Questions on a nanobody against a Streptomyces DUF1905 protein

The target is the DUF1905 domain-containing protein from Streptomyces, possibly one domain of it: MSIVTRLHIDNGELTVRLPWRWALAARRRTVRLPLRFVDEVRVEPNWWRAVRPRPDPGYRFRPGRWCVGEIKHTRGRDFIALRARGPALVVSTSGRQAPYTRLALSTADPEADAARIRQGAKT
The starting binder is a nanobody, its residues numbered sequentially along the chain: EVQLQESGGGLVQAGGSLRLSCAASGSTGGIFLAGWYRQAPGKQREVVAVIIFGGTTEYVDSVKGRFTISRDNAKNTVYLQMNSLKPEDTAVYYCNVLFASYDGTEEWGKGTLVTVSS

Computed backbone of the complex, before any changes:
């Protein structure tokens, strides 16, 4: 069984639940994003392209296993939780009140999850 | 402004070798991530090989054991050594580089054609 994040949408909010090992690395179990902030949802076929290039990254990386954490940048912060292989679900946000500028996540079915998030954001 | 220039493509017989180079001109604070991608006629561009942050390399399965990606940071150059070439490797090869900066800068080369004859 592949270790990935689990996504739930309820009451207009996206909840991302991390596997325990990733939660230890990220120092948090869940990440929440109100859907009203969602701007674009895409599936990035190459997970490494979802990691914002920074000289002093705030994430932890174990090659072939996982890449998790926050990436602070000039316009806010990204959250990443990646299995370090395969595609990544990328959720971009808008509005200065958004808790994140971008989420980059490994999920079991990124295309299905992207569709669910897009549909939820329309409401 | 940074520009990427690929070189080393050409026509080669099946079983032969080529070495692609991708030189970055300009200064942007160093290479964060670099890779080679290819696009055959009528197909979408696909990853071939990448050097990920921390020096880890990844390859598409069809080239494992035959292709080797490397880089020379002093020259801001990325290489792809292609051995045991097959006609299926025929494509335009593009280098792609993400540079380390506060906002990050991604650049693509213009492409170099590799043709492998049977």
């Amino acid at each position: 069984m592949s270790i990935v994040t689990r996504l739930h949408i309820d009451n207009g909010e996206l909840t991302v639940r991390l596997p325990w090992r990733w939660a230890l690395a990220a120092r948090r179990r869940t990440v929440r994003l109100p859907l009203r902030f969602v701007d674009e949802v895409r599936v990035e076929p190459n997970w490494w392209r979802a990691v914002r290039p920074r000289p002093d990254p705030g994430y932890r990386f174990r090659p072939g296993r996982w890449c998790v954490g926050e990436i602070k940048h000039t316009r806010g912060r990204d959250f990443i939780a990646l299995r370090a292989r395969g595609p990544a679900l990328v959720v971009s946000t808008s509005g200065r009140q958004a808790p994140y500028t971008r989420l980059a996540l490994s999920t079991a079915d990124p295309e299905a999850d992207a569709a669910r998030i897009r549909q939820g954001a329309k409401t | 402004e940074v520009q990427l220039q690929e070189s080393g493509g050409g026509l080669v017989q099946a079983g032969g070798s080529l070495r692609l180079s991708c030189a970055a001109s300009g200064s942007t604070g160093g290479i964060f991530l670099a890779g080679w991608y290819r696009q055959a006629p009528g197909k979408q561009r696909e990853v071939v090989a990448v050097i990920i942050f921390g020096g880890t390399t990844e390859y598409v399965d069809s080239v494992k054991g035959r292709f080797t990606i490397s880089r020379d940071n002093a020259k801001n150059t990325v290489y792809l050594q292609m051995n045991s070439l097959k006609p299926e490797d025929t494509a335009v090869y593009y280098c792609n580089v993400l540079f380390a900066s506060y906002d990050g800068t991604e650049e693509w080369g213009k492409g170099t054609l590799v043709t492998v004859s049977s």

Structures and outcomes here are all computed, not measured: each replacement is judged by comparing the interface scores that a structure prediction model gives with and without it.

What happens when two binder loops change together, F32->H in CDR1 + G55->L in CDR2? The design outperforms the starting binder in silico and becomes the running best. F32 rests against target P53; H32 keeps that contact and adds a side-chain hydrogen bond to the backbone of target V51. G55 has no steady contact, whereas L55 reaches target F61. Nearby, binder F53 gains W48 and loses C67. A polar ring at 32 and a greasy side chain at 55 both plausibly suit their surroundings, but the pair cannot show which matters more.

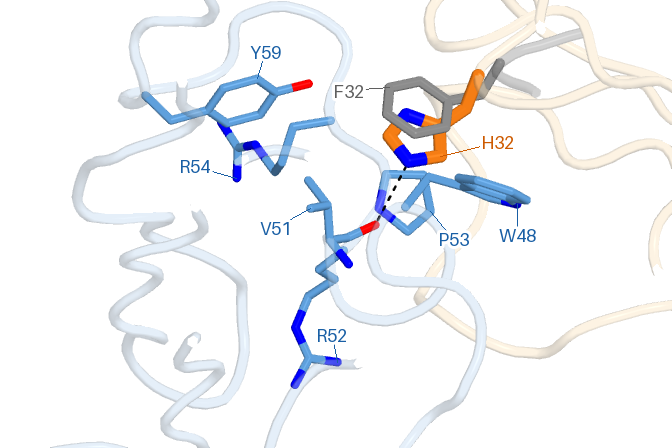
Close-up of F32->H, with the old side chain in gray, the new one in orange and target residues including V51 and P53 in blue. Each close-up shows one of several predicted models, with close polar atoms joined by dashes; the description keeps to bonds found in a majority of the models.

With H32 in place, what does H32->V do in CDR1? It underperforms the running best by a wide margin in silico, so H32 stays. H32 bonds to the V51 backbone and lies against P53. The model places the valine design without confidence, so its contacts cannot be read. Valine has neither a ring nor a polar group to replace what histidine offers, which may be the reason.

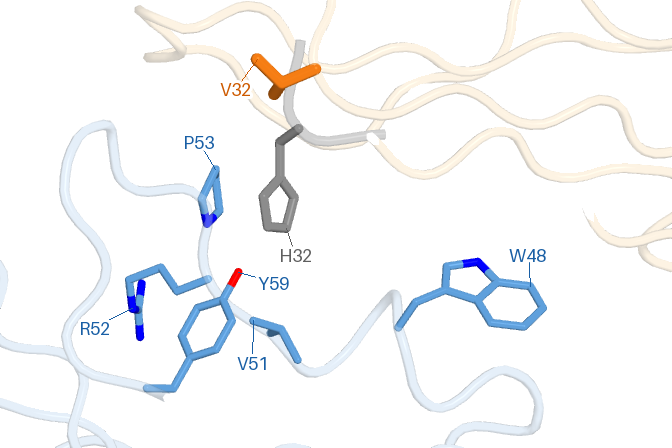
Close-up of H32->V, laid onto the earlier design's pose, near target V51 and P53.

Does S101->G, in CDR3, change anything? It ranks level with the running best, and S101 is kept. The serine only grazes target P55, and the glycine has similarly faint contact with P53 and R54. With so little resting on this side chain, removing it would be expected to cost little.

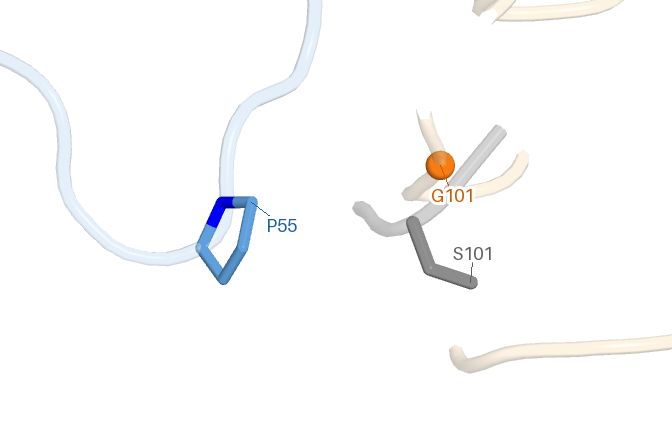
Close-up of S101->G beside target P55.

I52 sits in CDR2. How does I52->L fare, given that the two side chains are equally large and equally greasy? It ranks far worse than the running best, and I52 remains. The isoleucine touches target W47, W48 and F61; the leucine design has no dependable predicted placement. Since size and greasiness match, the difference may lie in shape, as isoleucine branches closer to the backbone.

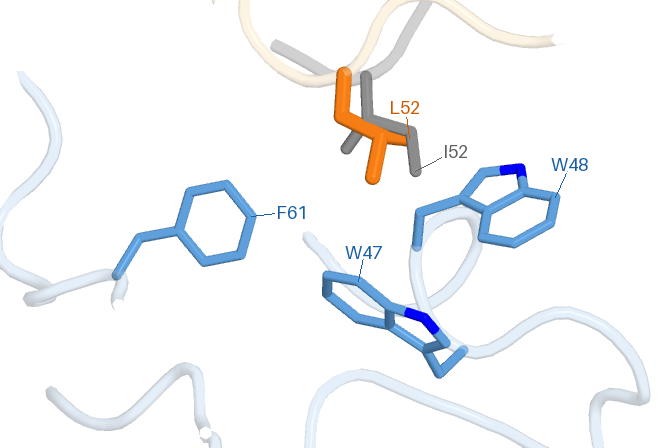
Close-up of I52->L with target W47, W48 and F61.

What follows from G104->P in CDR3? The design falls far behind the running best in silico, and G104 is retained. The glycine has only slight contact with target P53, so lost contact hardly explains the drop. Proline stiffens a backbone that glycine leaves flexible, and the loop may not tolerate that; the model offers no reliable pose to check.

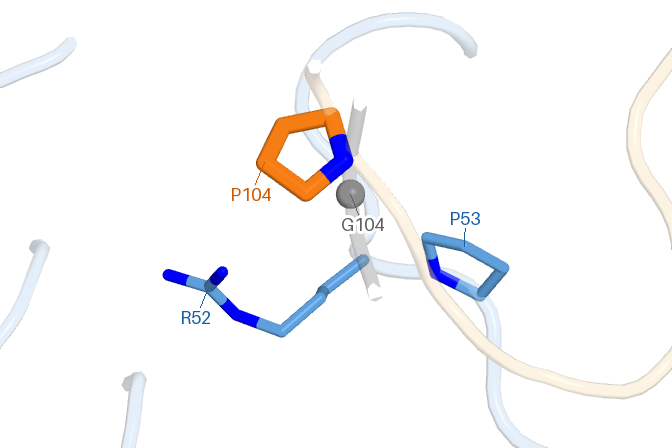
Close-up of G104->P, laid onto the earlier design's pose, near target R52 and P53.

V50, in CDR2, lies against target W48. Would an aromatic partner, V50->W, rank better or worse? Much worse, so V50 stays in the running best. The tryptophan design lacks a trustworthy pose. Tryptophan is far bulkier than valine, and the likeliest reading is that there is no room for it here.

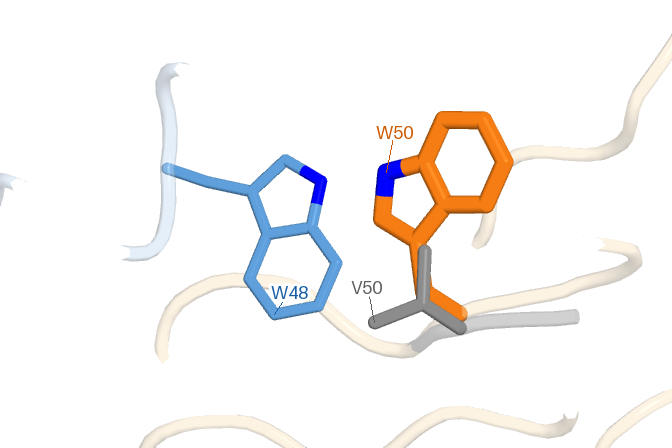
Close-up of V50->W facing target W48.

What if two polar side chains are cut back at once, E58->G in CDR2 + N96->A in CDR3? The design underperforms badly in silico, and both originals are kept. E58 lightly touches target W48 and A84, and N96 lightly touches R49. The shortened pair gives no confident placement. Both replacements remove polar groups, which may hurt, but these modest contacts do not fully explain so large a fall, and the blame cannot be divided.

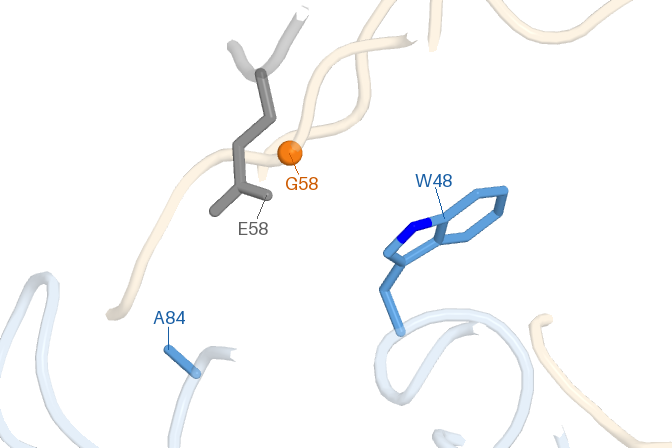
Close-up of E58->G with target W48 and A84.

Next to L55 in CDR2 lies T56. What does T56->Q do? It ranks better than the running best and replaces it. T56 already touches target F61 and P63. Q56 keeps both and adds side-chain hydrogen bonds to the backbones of G64 and A84, while neighboring L55 now also meets P63. The longer polar side chain probably reaches partners that threonine cannot.

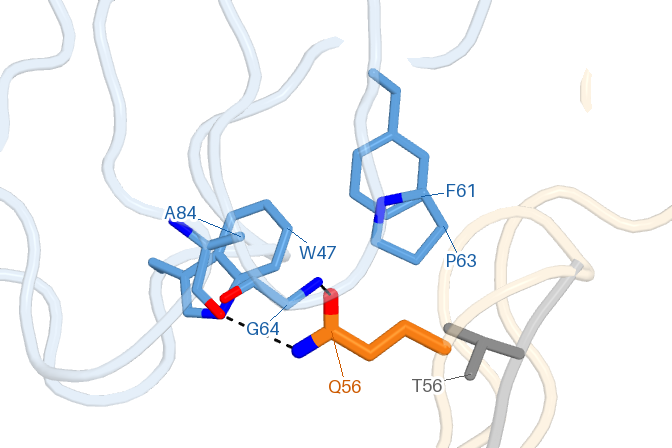
Close-up of T56->Q with target F61, P63, G64 and A84.

Consider H32->F in CDR1 + I52->H in CDR2, which swap a polar ring for a greasy one and a greasy side chain for a polar one. How does the pair rank? Far worse, so H32 and I52 stay. H32 bonds to the V51 backbone and touches V51 and P53, while I52 lies against W47 and W48. The new design has no reliable pose. A polar ring beside two tryptophans is a plausible problem, but the pair does not isolate it.

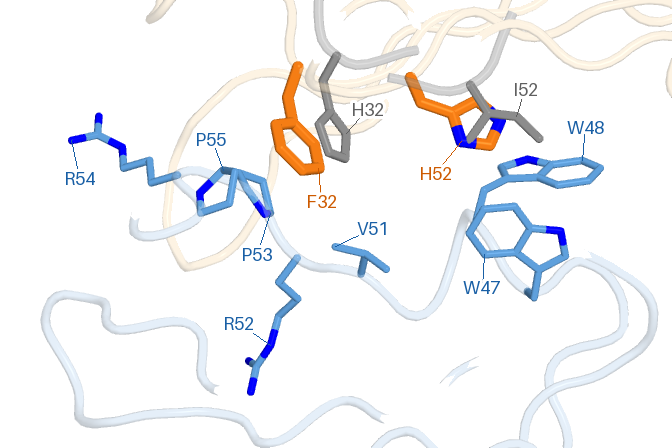
Close-up of H32->F and I52->H among target residues including W47, W48, V51 and P53.

What does a positive charge do at the end of CDR1, in L33->K? The design ranks far below the running best, and L33 is kept. K33 still touches target W48, as the leucine does, but the hydrogen bonds from binder Y37 and N96 to target R49 disappear. Lysine and arginine carry like charges, so repulsion near R49 is a reasonable suspicion.

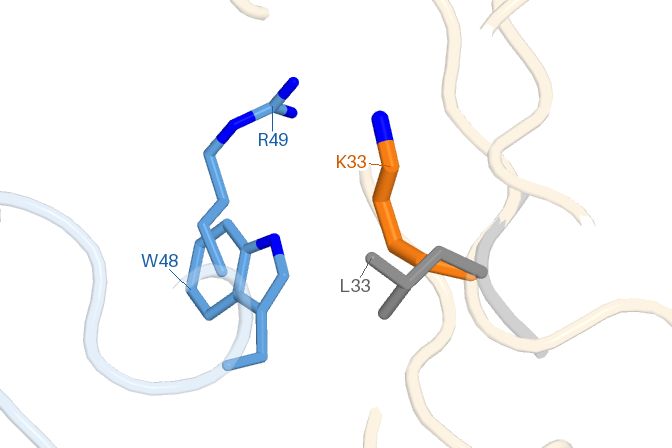
Close-up of L33->K with target W48 and R49.

L55 touches target F61 and P63. Is L55->Y, which brings an aromatic ring, any different? It underperforms the running best in silico, and L55 remains. Y55 still meets F61 but no longer P63. Tyrosine is larger and more polar than leucine, and may fit this greasy spot less well.

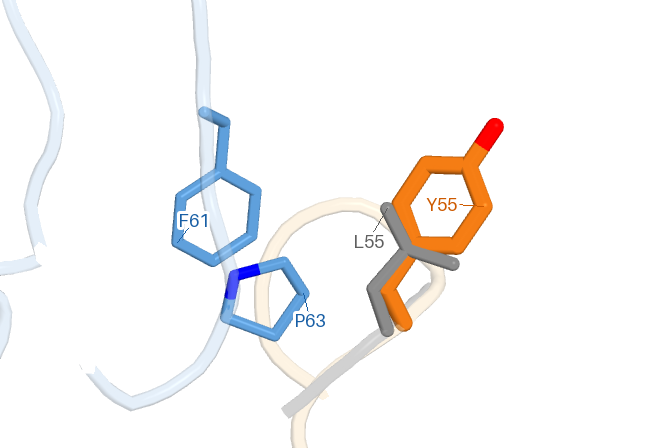
Close-up of L55->Y with target F61 and P63.

Two greasy side chains can be trimmed together: L33->V in CDR1 + I52->V in CDR2. What is the result? The design outperforms the running best in silico and takes its place. V33 still touches W48, and V52 still touches W47 and W48, while the N96 hydrogen bond to R49 is lost. The contacts therefore do not explain the gain. Smaller side chains may simply fit better against the tryptophans, though the two replacements cannot be credited separately.

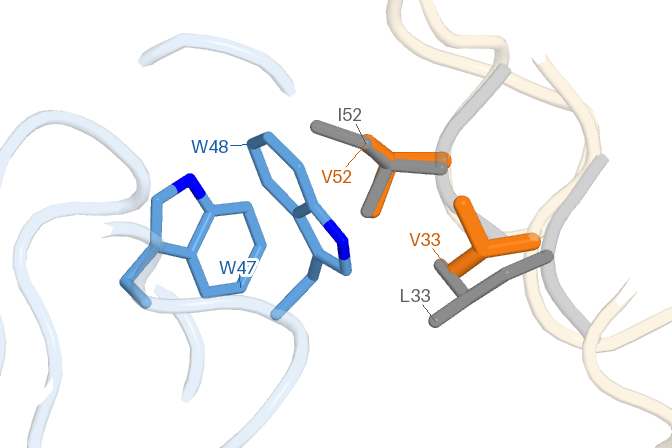
Close-up of I52->V and L33->V with target W47 and W48.

In this new background, how does H32->F do by itself? It ranks worse than the running best, so H32 is kept. F32 touches V51, R52 and P53, one residue more than before, and N96 regains its bond to R49. What is missing is the histidine's hydrogen bond to the V51 backbone, a loss that phenylalanine cannot make good and that may outweigh the gains.

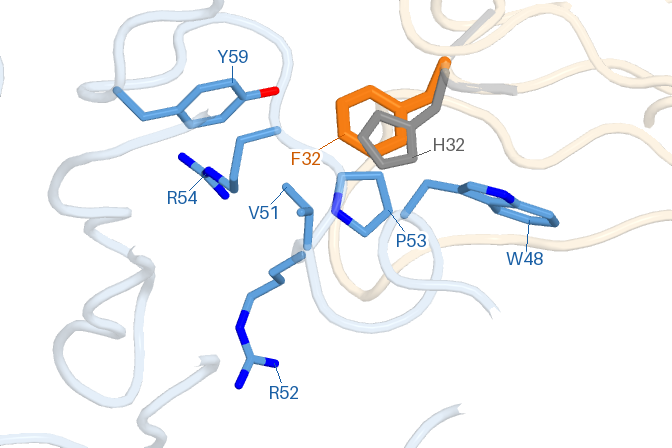
Close-up of H32->F with target V51, R52 and P53.

Valine and threonine are nearly the same size. Does V33->T, in CDR1, matter? Yes: the design underperforms in silico, and V33 stays. T33 still touches W48. Binder N96 gains a hydrogen bond to R49 and D103 a salt bridge to R75, while H32 loses its contact with V51. The likeliest cost is a polar hydroxyl placed against a largely greasy tryptophan.

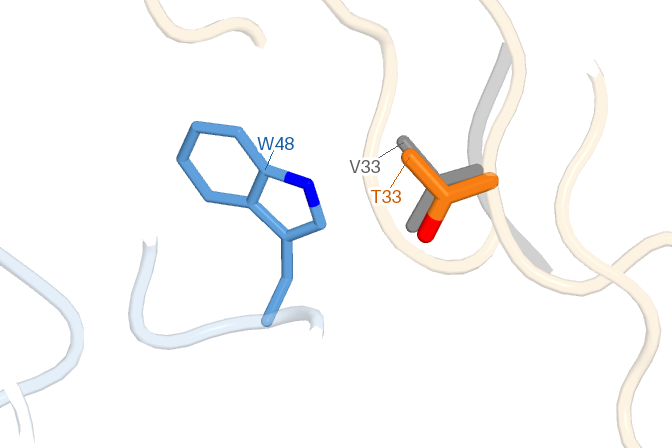
Close-up of V33->T facing target W48.

E106, in CDR3, forms a salt bridge with target R49. What if the acid is shortened, E106->D? The design ranks worse, and E106 is retained. D106 keeps the salt bridge and N96 gains a hydrogen bond to R49, but H32 loses its contact with V51. Charge alone is evidently not the whole story; aspartate's shorter reach may strain the arrangement.

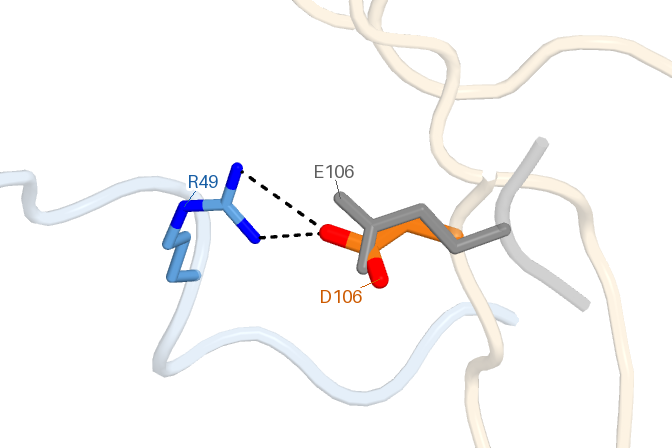
Close-up of E106->D with target R49.

How does E58->W, in CDR2, compare? It ranks far worse than the running best, and E58 stays. The glutamate hydrogen-bonds to target W47 and touches W48. W58 keeps W48 and adds R85, but the bond to W47 is gone, and binder F53 loses W48, even as N96 gains a bond to R49. Swapping a charged side chain for a bulky, mostly greasy one probably disturbs its neighbors.

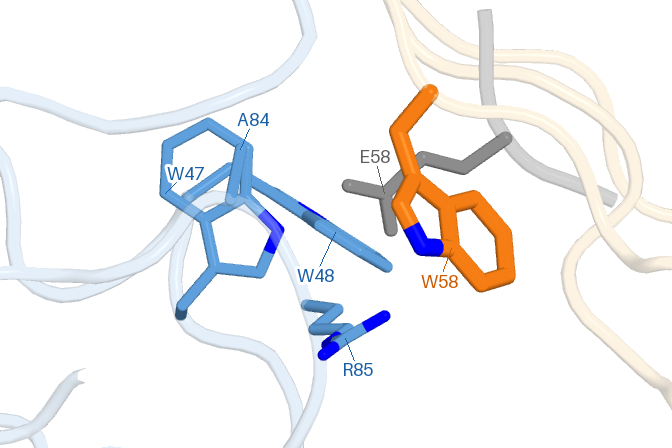
Close-up of E58->W with target W47, W48, A84 and R85.

L98 sits in CDR3 without a steady target contact. What does L98->I do? It outperforms the running best in silico and is carried forward. I98 now rests against target P53. The two side chains are equal in size and greasiness, so the different branching may be what brings it into contact.

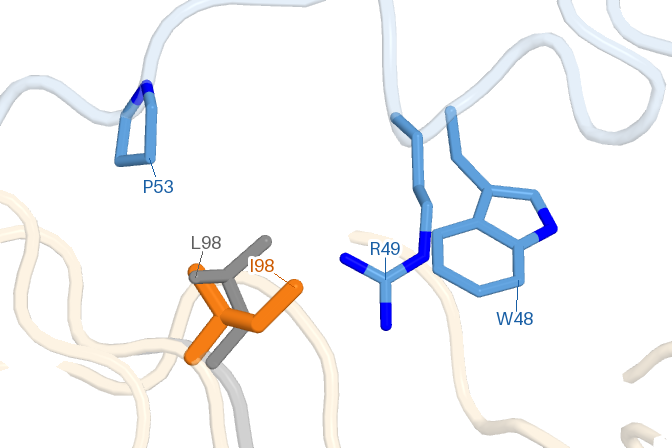
Close-up of L98->I with target W48, R49 and P53.

This last design is the overall best, and it ranks far better than the starting binder in silico: EVQLQESGGGLVQAGGSLRLSCAASGSTGGIHVAGWYRQAPGKQREVVAVIVFGLQTEYVDSVKGRFTISRDNAKNTVYLQMNSLKPEDTAVYYCNVIFASYDGTEEWGKGTLVTVSS

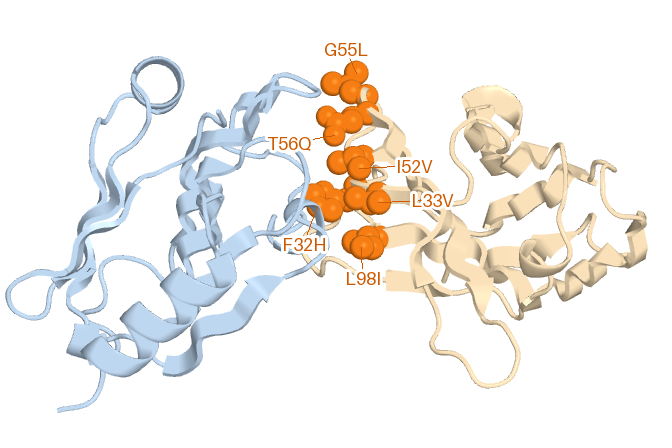
The whole final complex, with the target in pale blue, the binder in pale orange and the side chains that differ from the start as orange spheres.

What does this target want from a binder? The predictions favor compact, greasy side chains against W47 and W48: valine at 33 and 52, credited only as a pair, and valine at 50. Lysine or threonine at 33, leucine at 52 and tryptophan at 50 all rank worse, so charge, added polarity and the wrong shape or bulk are best avoided there.

Around V51 and P53, histidine at 32 is favored over phenylalanine and valine, apparently because it can both hydrogen-bond and touch the proline. Isoleucine at 98 adds to the P53 contact. Near F61 and P63, leucine at 55 outranks tyrosine, and glutamine at 56 adds hydrogen bonds to the backbones of G64 and A84. F53 spans much of this surface, but no replacement tests it.

Acids suit two places: E106 opposite R49, where aspartate ranks worse despite keeping the salt bridge, and E58 beside W47 and W48, where tryptophan ranks far worse. N96 is less certain, since it was changed only together with E58, and its bond to R49 comes and goes without tracking rank. In CDR3, proline at 104 is to be avoided, while position 101 appears indifferent to serine or glycine.